# Reading a Nanobody Interface on the Ribonuclease P Protein Component

The target was the ribonuclease P protein component from Candidatus Giovannonibacteria, a partner of the RNA that matures tRNA. The binder, a nanobody, covered a face built largely from strands. Ala44, Phe81, Ile83 and Ile85 gave that face a nonpolar floor, and Ile16 and Phe17 added nonpolar helix surface. Around it lay positive charge: Arg58, Lys62 and Arg66 on a helix, Arg31 on a strand and Lys50 in a loop.

Both the structures and the outcomes below were computed, not measured in a laboratory. Residues are numbered sequentially along each chain, not by an antibody scheme. In an edit such as p.Phe55Leu, the old residue comes first. Each step altered the incumbent, the best-ranked design so far.

Target sequence: MLPSKFRLKGAQKPLIFQRARTYASKLFLLRLGQLSPGEESKFAFVVGSKKVKKAVVRNKIKRRAREIIRKKLPFIKKGNFAIFIFTADCAKATFKDMEGEICAALEKAKLV

Starting binder, the first incumbent: EVQLVESGGGLVQAGGSLRLSCVASGILVEDRLLAWYRQPPGNERDWVATIVEEFEFYADSVKGRFTVSRDNAKNTLYLQMNSLEPEDTATYYCWDGVDEIWGQGTLVTVSS

Predicted complex (target, then binder):
Amino acid sequence: MLPSKFRLKGAQKPLIFQRARTYASKLFLLRLGQLSPGEESKFAFVVGSKKVKKAVVRNKIKRRAREIIRKKLPFIKKGNFAIFIFTADCAKATFKDMEGEICAALEKAKLV
Amino acid sequence: EVQLVESGGGLVQAGGSLRLSCVASGILVEDRLLAWYRQPPGNERDWVATIVEEFEFYADSVKGRFTVSRDNAKNTLYLQMNSLEPEDTATYYCWDGVDEIWGQGTLVTVSS
């Protein structure tokens, strides 16, 4: 195995915090990591304050994203950690636009 | 501009404790995907811990000994390191996964 450089200091944790397993959308980047296979998938939603300066707008984006994911949870495969990093374009997006992009990303990443 | 500045490194005896700080400017730590990495002398940079929303993740080598946290009022990310071992000797970096910005690093040396 090429285990030496990937077993450095016992760190086998997913590359979700680098460029690996990233899926791009007009409204966000989706970064994926693995959890235990039987564990429920978990989701985090990040909106950069540098690009979306008003907190009320950032919170609205997060609230909408959480609702969209909540509706999809029964269909989502277990064992994944997914981080949505929203762009400034999301501030102007409708709920339906966000839903379409999030659902497409879930399919592309094979989470559903 | 986004800047991350680490501090708190130093020389510590094995079994000791140290708390690293990463002060952020240009972003709010509460809204970010943040991580600690370390680079042992002569080795590649290794992932240590990640914090995003309410989730914390740790490399197996530090699990139970290190704790990542943040103080939103001080706009600061922390790494509390307990039960330090000589193999924890490294330059520690904080990283912002939204803008992919690294700090300059702070050196931790653990002597036997």

## The CDR2 tip and the CDR1 loop

The first step combined p.Phe55Leu and p.Tyr58Ser, both in CDR2. Phe55 only grazed target Phe43, and Tyr58 had no lasting contact. The pair was predicted to be damaging, and the incumbent stayed. The model could not place the variant reliably, so its new contacts are unknown. Both replacements gave up an aromatic ring, but the modest old contacts explain little of the loss.

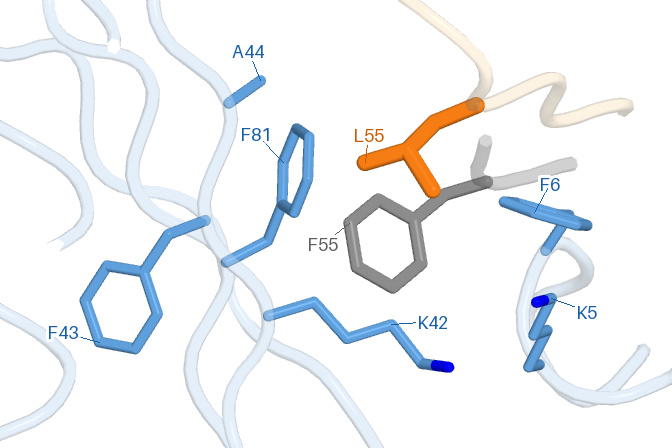
Binder replacement p.Phe55Leu, with the old side chain in gray, the new one in orange and target residues, including Lys42, Phe43, Ala44 and Phe81, in blue. Throughout, dashed lines are the polar contacts of just the one model drawn; the description keeps to bonds found in a majority of the models.

The next step joined p.Leu28Tyr and p.Asp31Val in CDR1 to p.Phe55Met in CDR2. Leu28 lay against target Ser49 and hydrogen-bonded to it through its own backbone. Asp31 formed salt bridges with target Arg58 and Lys62, while Phe55 had its slight touch on Phe43. Together these replacements were predicted to be severely damaging, so none was kept. No dependable pose emerged. Valine cannot supply the negative charge that Asp31 offered two basic residues, which probably contributed.

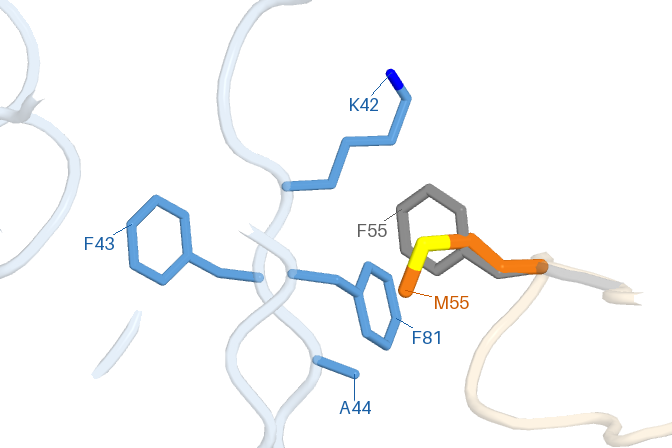
Binder replacement p.Phe55Met laid onto the earlier design's pose, near target Lys42, Phe43, Ala44 and Phe81.

## Leu33 and Trp95 over the nonpolar floor

Three CDR1 replacements came next: p.Gly26Gln, p.Leu28Met and p.Leu33Asp. Gly26 lightly touched target Lys50, Leu28 held its place at Ser49, and Leu33 nestled against target Phe17 and Ile83. A severely damaging effect was predicted, and the incumbent remained. The variant's contacts could not be read. A likely factor is the charge that Asp33 would bring to a nonpolar patch.

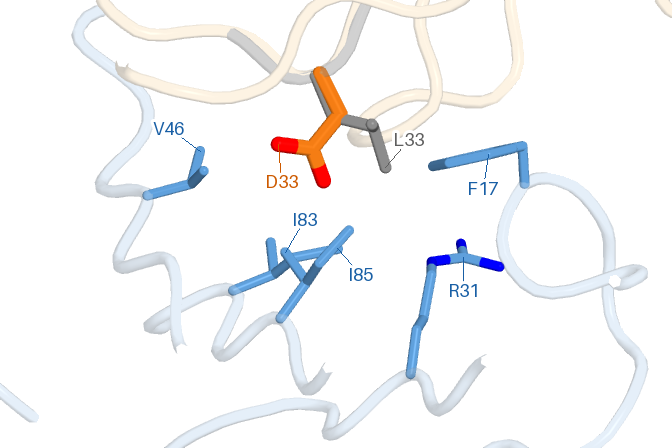
Binder replacement p.Leu33Asp laid onto the earlier design's pose, near target Phe17, Arg31, Val46, Ile83 and Ile85.

The following step tried p.Leu33Phe in CDR1, p.Ala59Phe in CDR2 and p.Trp95Gly in CDR3. Leu33 and Trp95 both rested on target Phe17, with Leu33 also reaching Ile83; Ala59 had no stable contact. This set, too, was predicted to be severely damaging and was dropped, again without a trustworthy pose. Glycine has no side chain to replace tryptophan's broad nonpolar surface, a plausible cost, though the two added phenylalanines may also have interfered.

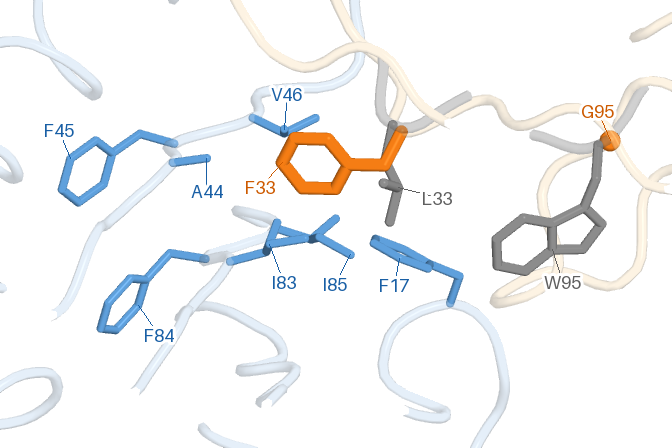
Binder replacements p.Leu33Phe and p.Trp95Gly laid onto the earlier design's pose, near target Phe17, Ala44, Ile83 and Ile85.

The same two positions then changed together, as p.Leu33His and p.Trp95Met. The old residues still shared target Phe17, and Leu33 still met Ile83. The prediction was severely damaging once more, and the incumbent held. With no reliable pose, the cause must be inferred: histidine is more polar than leucine and probably suited the nonpolar patch less well. Methionine's share is unresolved.

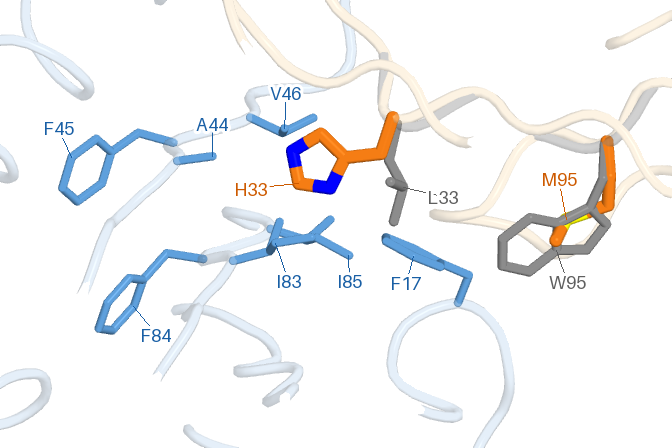
Binder replacements p.Leu33His and p.Trp95Met laid onto the earlier design's pose, near target Phe17, Ala44, Ile83 and Ile85.

## CDR2 and CDR3 between floor and charge

Next came p.Glu56Leu in CDR2 and p.Asp99Glu in CDR3. Glu56 had no steady partner, and Asp99 just brushed target Lys50. The pair was predicted to be advantageous and became the new incumbent, carrying Leu56 and Glu99 forward. Neither new residue made a steady contact. Elsewhere, Val52 gained contact with target Ile83, but the contacts do not show which replacement helped, or why.

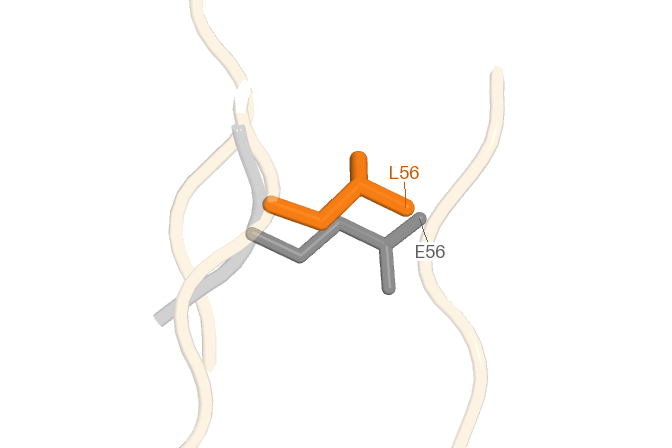
Binder replacement p.Glu56Leu, with no target residue close enough to be drawn.

From this incumbent, a step combined p.Glu53Leu and p.Phe57Tyr in CDR2 with p.Gly97Lys in CDR3. Glu53 touched target Ala44 and Phe45, hydrogen-bonded through its side chain to Phe45's backbone, and formed a salt bridge with Arg66. Phe57 covered target Leu15, Leu35 and Phe81, and Gly97 made a backbone hydrogen bond to Arg31. Severe damage was predicted, and the replacements were discarded. No clear pose survived. Losing a negative charge near Arg66 and adding a positive one near Arg31 both probably ran against the target's charge.

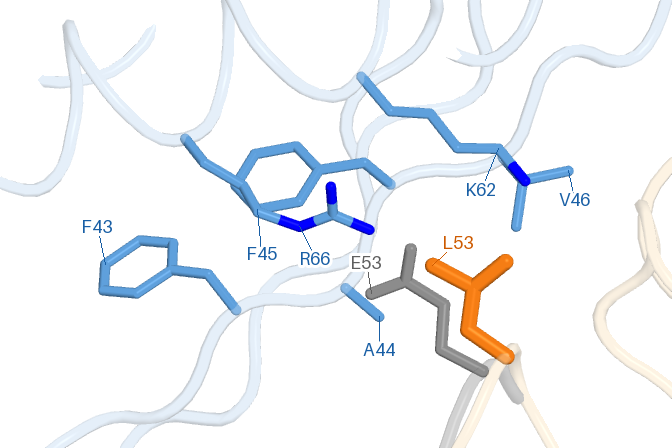
Binder replacement p.Glu53Leu laid onto the earlier design's pose, near target Ala44, Phe45, Lys62 and Arg66.

The next set was p.Asp31Gly in CDR1, p.Val52Leu in CDR2 and p.Glu100Leu in CDR3. Asp31 paired with target Arg58 and Lys62, Val52 sat on Ala44, Phe81 and Ile83, and Glu100 formed a salt bridge with Arg31. The combination was predicted to be severely damaging; the incumbent was unchanged. The model offered no firm pose. Two negative charges facing basic target residues had gone, a likely part of the problem.

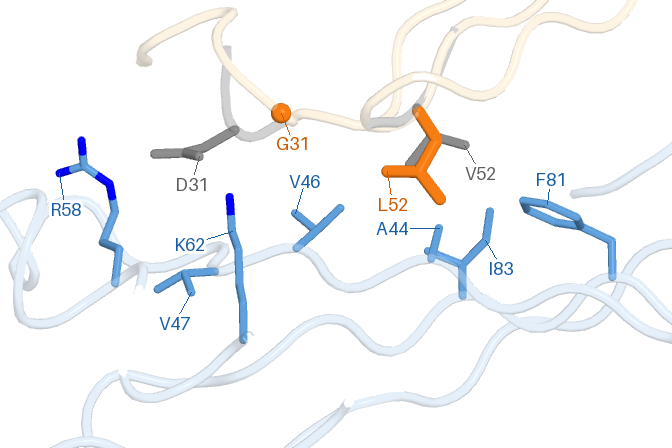
Binder replacements p.Val52Leu and p.Asp31Gly laid onto the earlier design's pose, near target Ala44, Arg58, Lys62, Phe81 and Ile83.

Then p.Asp31Asn was tried with two CDR3 replacements, p.Gly97Ala and p.Val98Leu. Asp31 kept its two salt bridges, Gly97 its backbone bond to target Arg31, and Val98 its contact with target Ile85. Again the prediction was severely damaging, and nothing was carried forward. The new contacts could not be resolved. Asparagine nearly matches aspartate in size but lacks its charge, so lost charge pairing is a reasonable suspect, though not an isolated one.

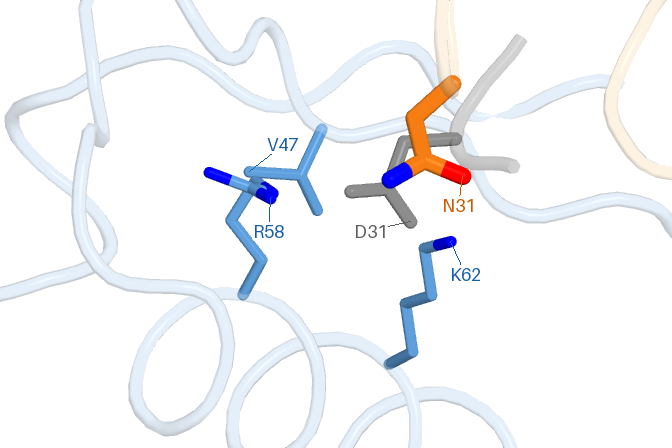
Binder replacement p.Asp31Asn, near target Val47, Arg58 and Lys62.

A gentler pair followed: p.Leu28Phe in CDR1 and p.Phe57Leu in CDR2. In this incumbent Leu28 only skimmed target Arg58, while Phe57 covered Leu15, Leu35 and Phe81. The pair was predicted to be tolerated, ranking about level, so the incumbent stayed. Phe28 now lay against Arg58, and Leu57 kept Leu15 and Phe81 but lost Leu35. Both positions stayed nonpolar, which may explain the small effect.

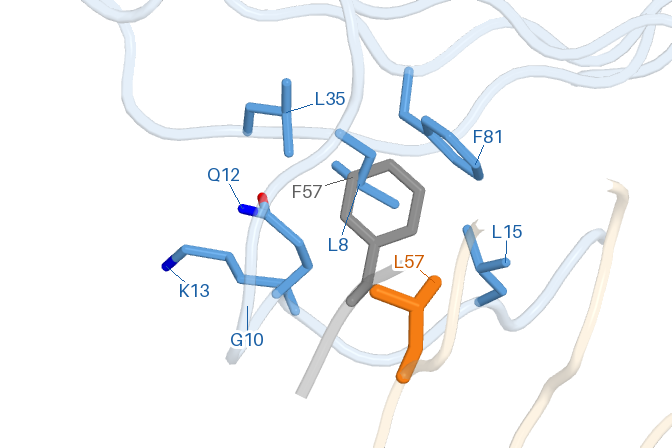
Binder replacement p.Phe57Leu, near target Leu15, Leu35 and Phe81.

The next step returned to p.Asp31Lys, p.Val52Leu and p.Glu53Asp. Asp31 and Glu53 held their salt bridges to target Arg58, Lys62 and Arg66, and Val52 filled its place over Ala44, Phe81 and Ile83. Severe damage was predicted, and the incumbent survived. No usable pose was found. Lys31 would set positive charge against positive charge, a probable cost; the shorter Asp53 and larger Leu52 cannot be judged separately.

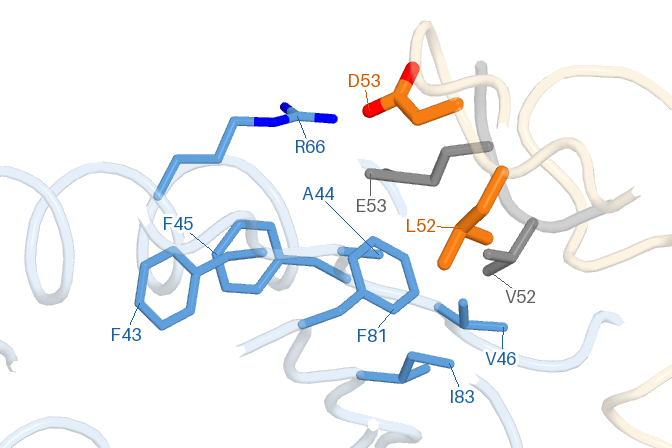
Binder replacements p.Val52Leu and p.Glu53Asp, near target Ala44, Phe45, Arg66, Phe81 and Ile83.

## The CDR1 edge and its neighbors

A step at the edge paired p.Gly26Lys in CDR1 with p.Phe55Met in CDR2. Gly26 lightly met target Lys50, while Phe55 now covered Lys42, Phe43, Ala44 and Phe81. The pair was predicted to be damaging and was not adopted. This time the pose was readable. Lys26 still only grazed Lys50, and Met55 kept Ala44 and Phe81 but lost Lys42 and Phe43. Leu28 regained its Ser49 contacts, whereas Val52 lost Ile83 and Gly97 lost its bond to Arg31. Methionine's lack of an aromatic ring may have mattered at position 55.

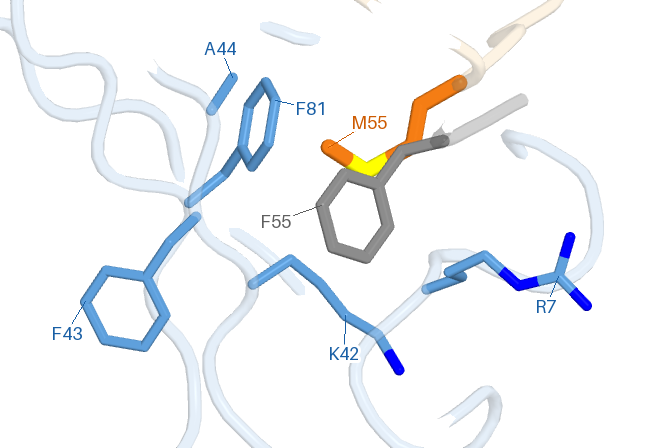
Binder replacement p.Phe55Met, near target Lys42, Phe43, Ala44 and Phe81.

Next were p.Arg32Thr in CDR1, p.Val52Asn in CDR2 and p.Val98Ile in CDR3. Arg32's side chain hydrogen-bonded to target Gly48's backbone, Val52 lay over Ala44, Phe81 and Ile83, and Val98 met Ile85. This was predicted to be severely damaging, leaving the incumbent in place. The pose was too uncertain to interpret. Polar asparagine probably fitted the nonpolar floor poorly.

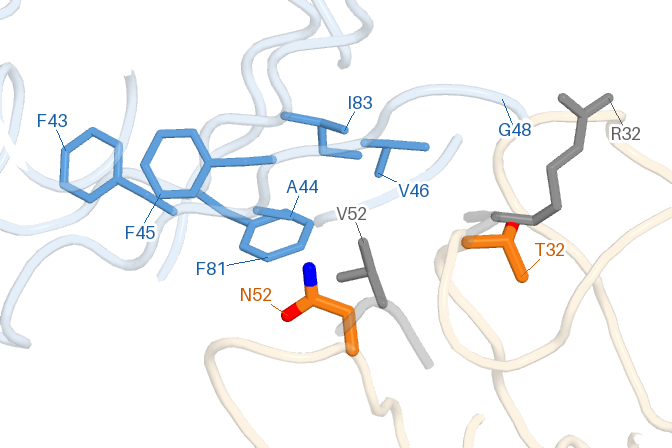
Binder replacements p.Val52Asn and p.Arg32Thr, near target Ala44, Gly48, Phe81 and Ile83.

The step after that combined p.Leu33Gly with p.Phe57Leu. Leu33 contacted target Phe17 and Ile83; Phe57 contacted Leu15, Leu35 and Phe81. The prediction was severely damaging, and the pair was rejected without a dependable pose. Since p.Phe57Leu had been tolerated beside p.Leu28Phe, the loss of Leu33's nonpolar side chain is the stronger suspect, though still unproven.

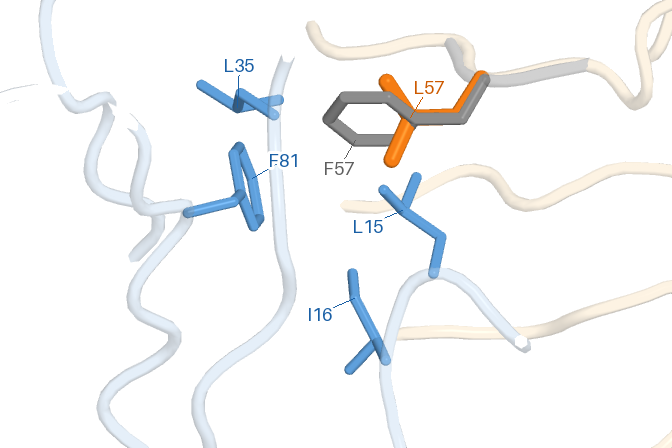
Binder replacement p.Phe57Leu laid onto the earlier design's pose, near target Leu15, Ile16, Leu35 and Phe81.

Two glycines then changed: p.Gly26Ile in CDR1 and p.Gly97Leu in CDR3. The first touched target Lys50 faintly, and the second gave Arg31 a backbone hydrogen bond. Severe damage was predicted, so both glycines remained. No pose could be trusted. Bulky side chains where there had been none may have disturbed the fit.

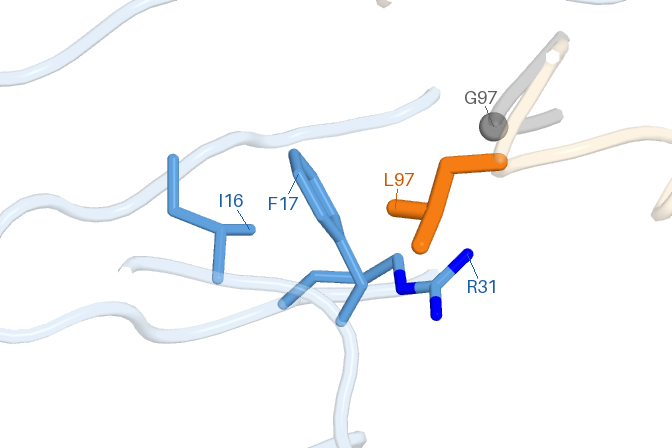
Binder replacement p.Gly97Leu laid onto the earlier design's pose, near target Ile16, Phe17 and Arg31.

In p.Asp31Ile and p.Thr50Asn, CDR1 and CDR2 changed together. Asp31 still paired with target Arg58 and Lys62, and Thr50 rested on Phe17. The step was predicted to be severely damaging, and the incumbent persisted. Its new contacts remained unclear. Isoleucine removed the negative charge at position 31, again a likely handicap.

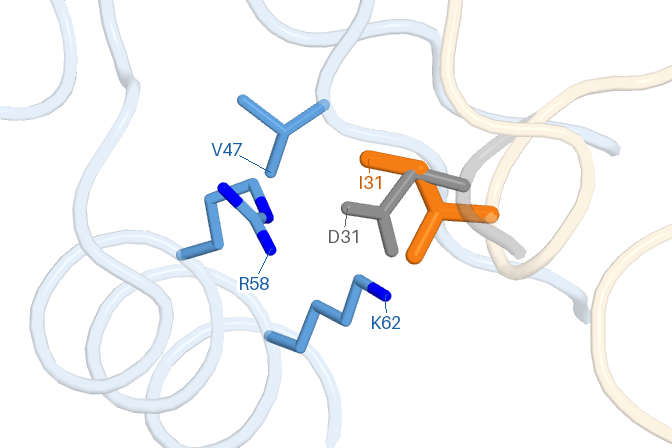
Binder replacement p.Asp31Ile laid onto the earlier design's pose, near target Val47, Arg58 and Lys62.

Three acidic replacements came next: p.Glu30Asp and p.Arg32Asp in CDR1, and p.Glu99Asp in CDR3. Glu30 formed a salt bridge with target Arg58, Arg32 bonded to Gly48's backbone, and Glu99 had no steady contact. The set was predicted to be strongly advantageous and became the incumbent, with all three aspartates retained. Yet Asp30 lost its steady contact, Asp32 only skimmed Val46, and Asp99 brushed Lys50. The pose shifted: Val2 gained Lys50 and Leu28 regained Ser49, while Thr50 lost Phe17 and Gly97 lost Arg31. Swapping Arg32's positive charge for a negative one may have suited this basic surface, but the contacts do not fully explain so large a gain.

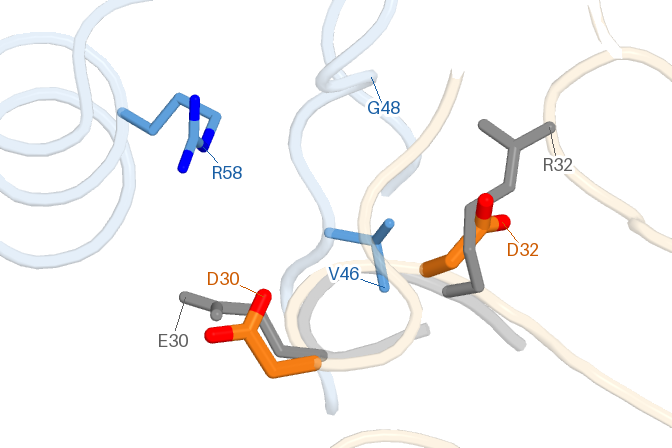
Binder replacements p.Arg32Asp and p.Glu30Asp, near target Val46, Gly48 and Arg58.

Another step on this incumbent used p.Asp31Leu, p.Glu53Phe and p.Trp95Phe. Asp31 now added a side-chain hydrogen bond to target Val47's backbone to its salt bridges with Arg58 and Lys62. Glu53 still served Ala44, Phe45 and Arg66, while Trp95 had no steady contact in the shifted pose. The prediction was severely damaging, and the incumbent stood. No reliable pose was available. Removing two negative charges opposite basic residues probably hurt.

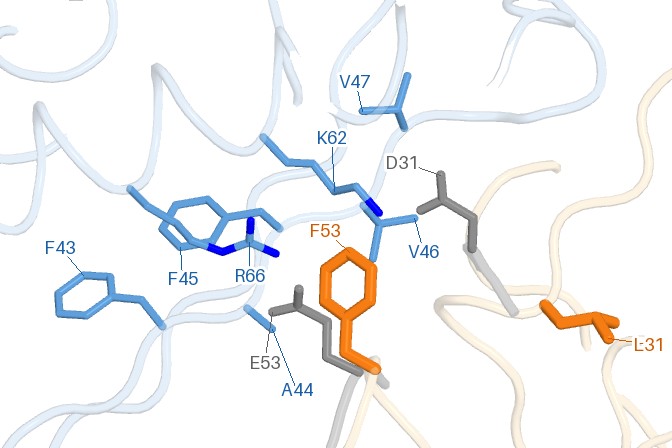
Binder replacements p.Glu53Phe and p.Asp31Leu laid onto the earlier design's pose, near target Phe45, Val47, Arg58-side neighbor Lys62 and Arg66.

## The final interface

The overall best was the incumbent carrying Asp30, Asp32, Leu56 and Asp99, predicted to be far better than the start. Position 99 had returned to its original aspartate.

Final binder: EVQLVESGGGLVQAGGSLRLSCVASGILVDDDLLAWYRQPPGNERDWVATIVEEFLFYADSVKGRFTVSRDNAKNTLYLQMNSLEPEDTATYYCWDGVDEIWGQGTLVTVSS

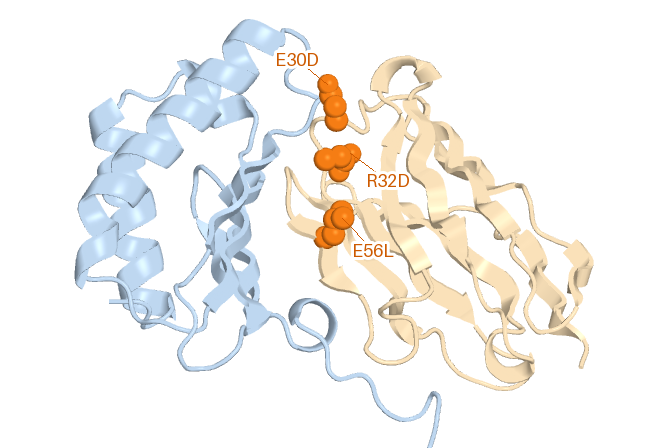
The whole final complex, with the target in pale blue, the binder in pale orange and the side chains that differ from the start as orange spheres.

## What this target wants from a binder

The predictions favored negative charge facing the target's basic residues. Asp31 served Arg58 and Lys62, Glu53 served Arg66, and Glu100 served Arg31. Every replacement tried at these positions belonged to a severely damaging set, including p.Asp31Asn and p.Glu53Asp. Because each had partners, the evidence is consistent rather than conclusive.

Over the floor, the predictions favored fitted nonpolar side chains: Leu33 on Ile83, Val52 on Ala44, Phe81 and Ile83, and Val98 on Ile85. Polar, charged or differently sized substitutes there all appeared in damaging sets. Phe55 looked better than leucine or methionine, while position 57 seemed to accept leucine in one setting.

At the edge, Asp32 is worth keeping with its companions, though its own effect was never isolated. Caution is also sensible at Gly26 and Gly97, where added side chains appeared only in damaging sets, and at Trp95, whose replacements fared badly even after its steady contact vanished. In short, the predictions favor keeping acids opposite the basic rim and compact nonpolar groups over the floor, and avoiding positive charge beside Arg58 and Lys62.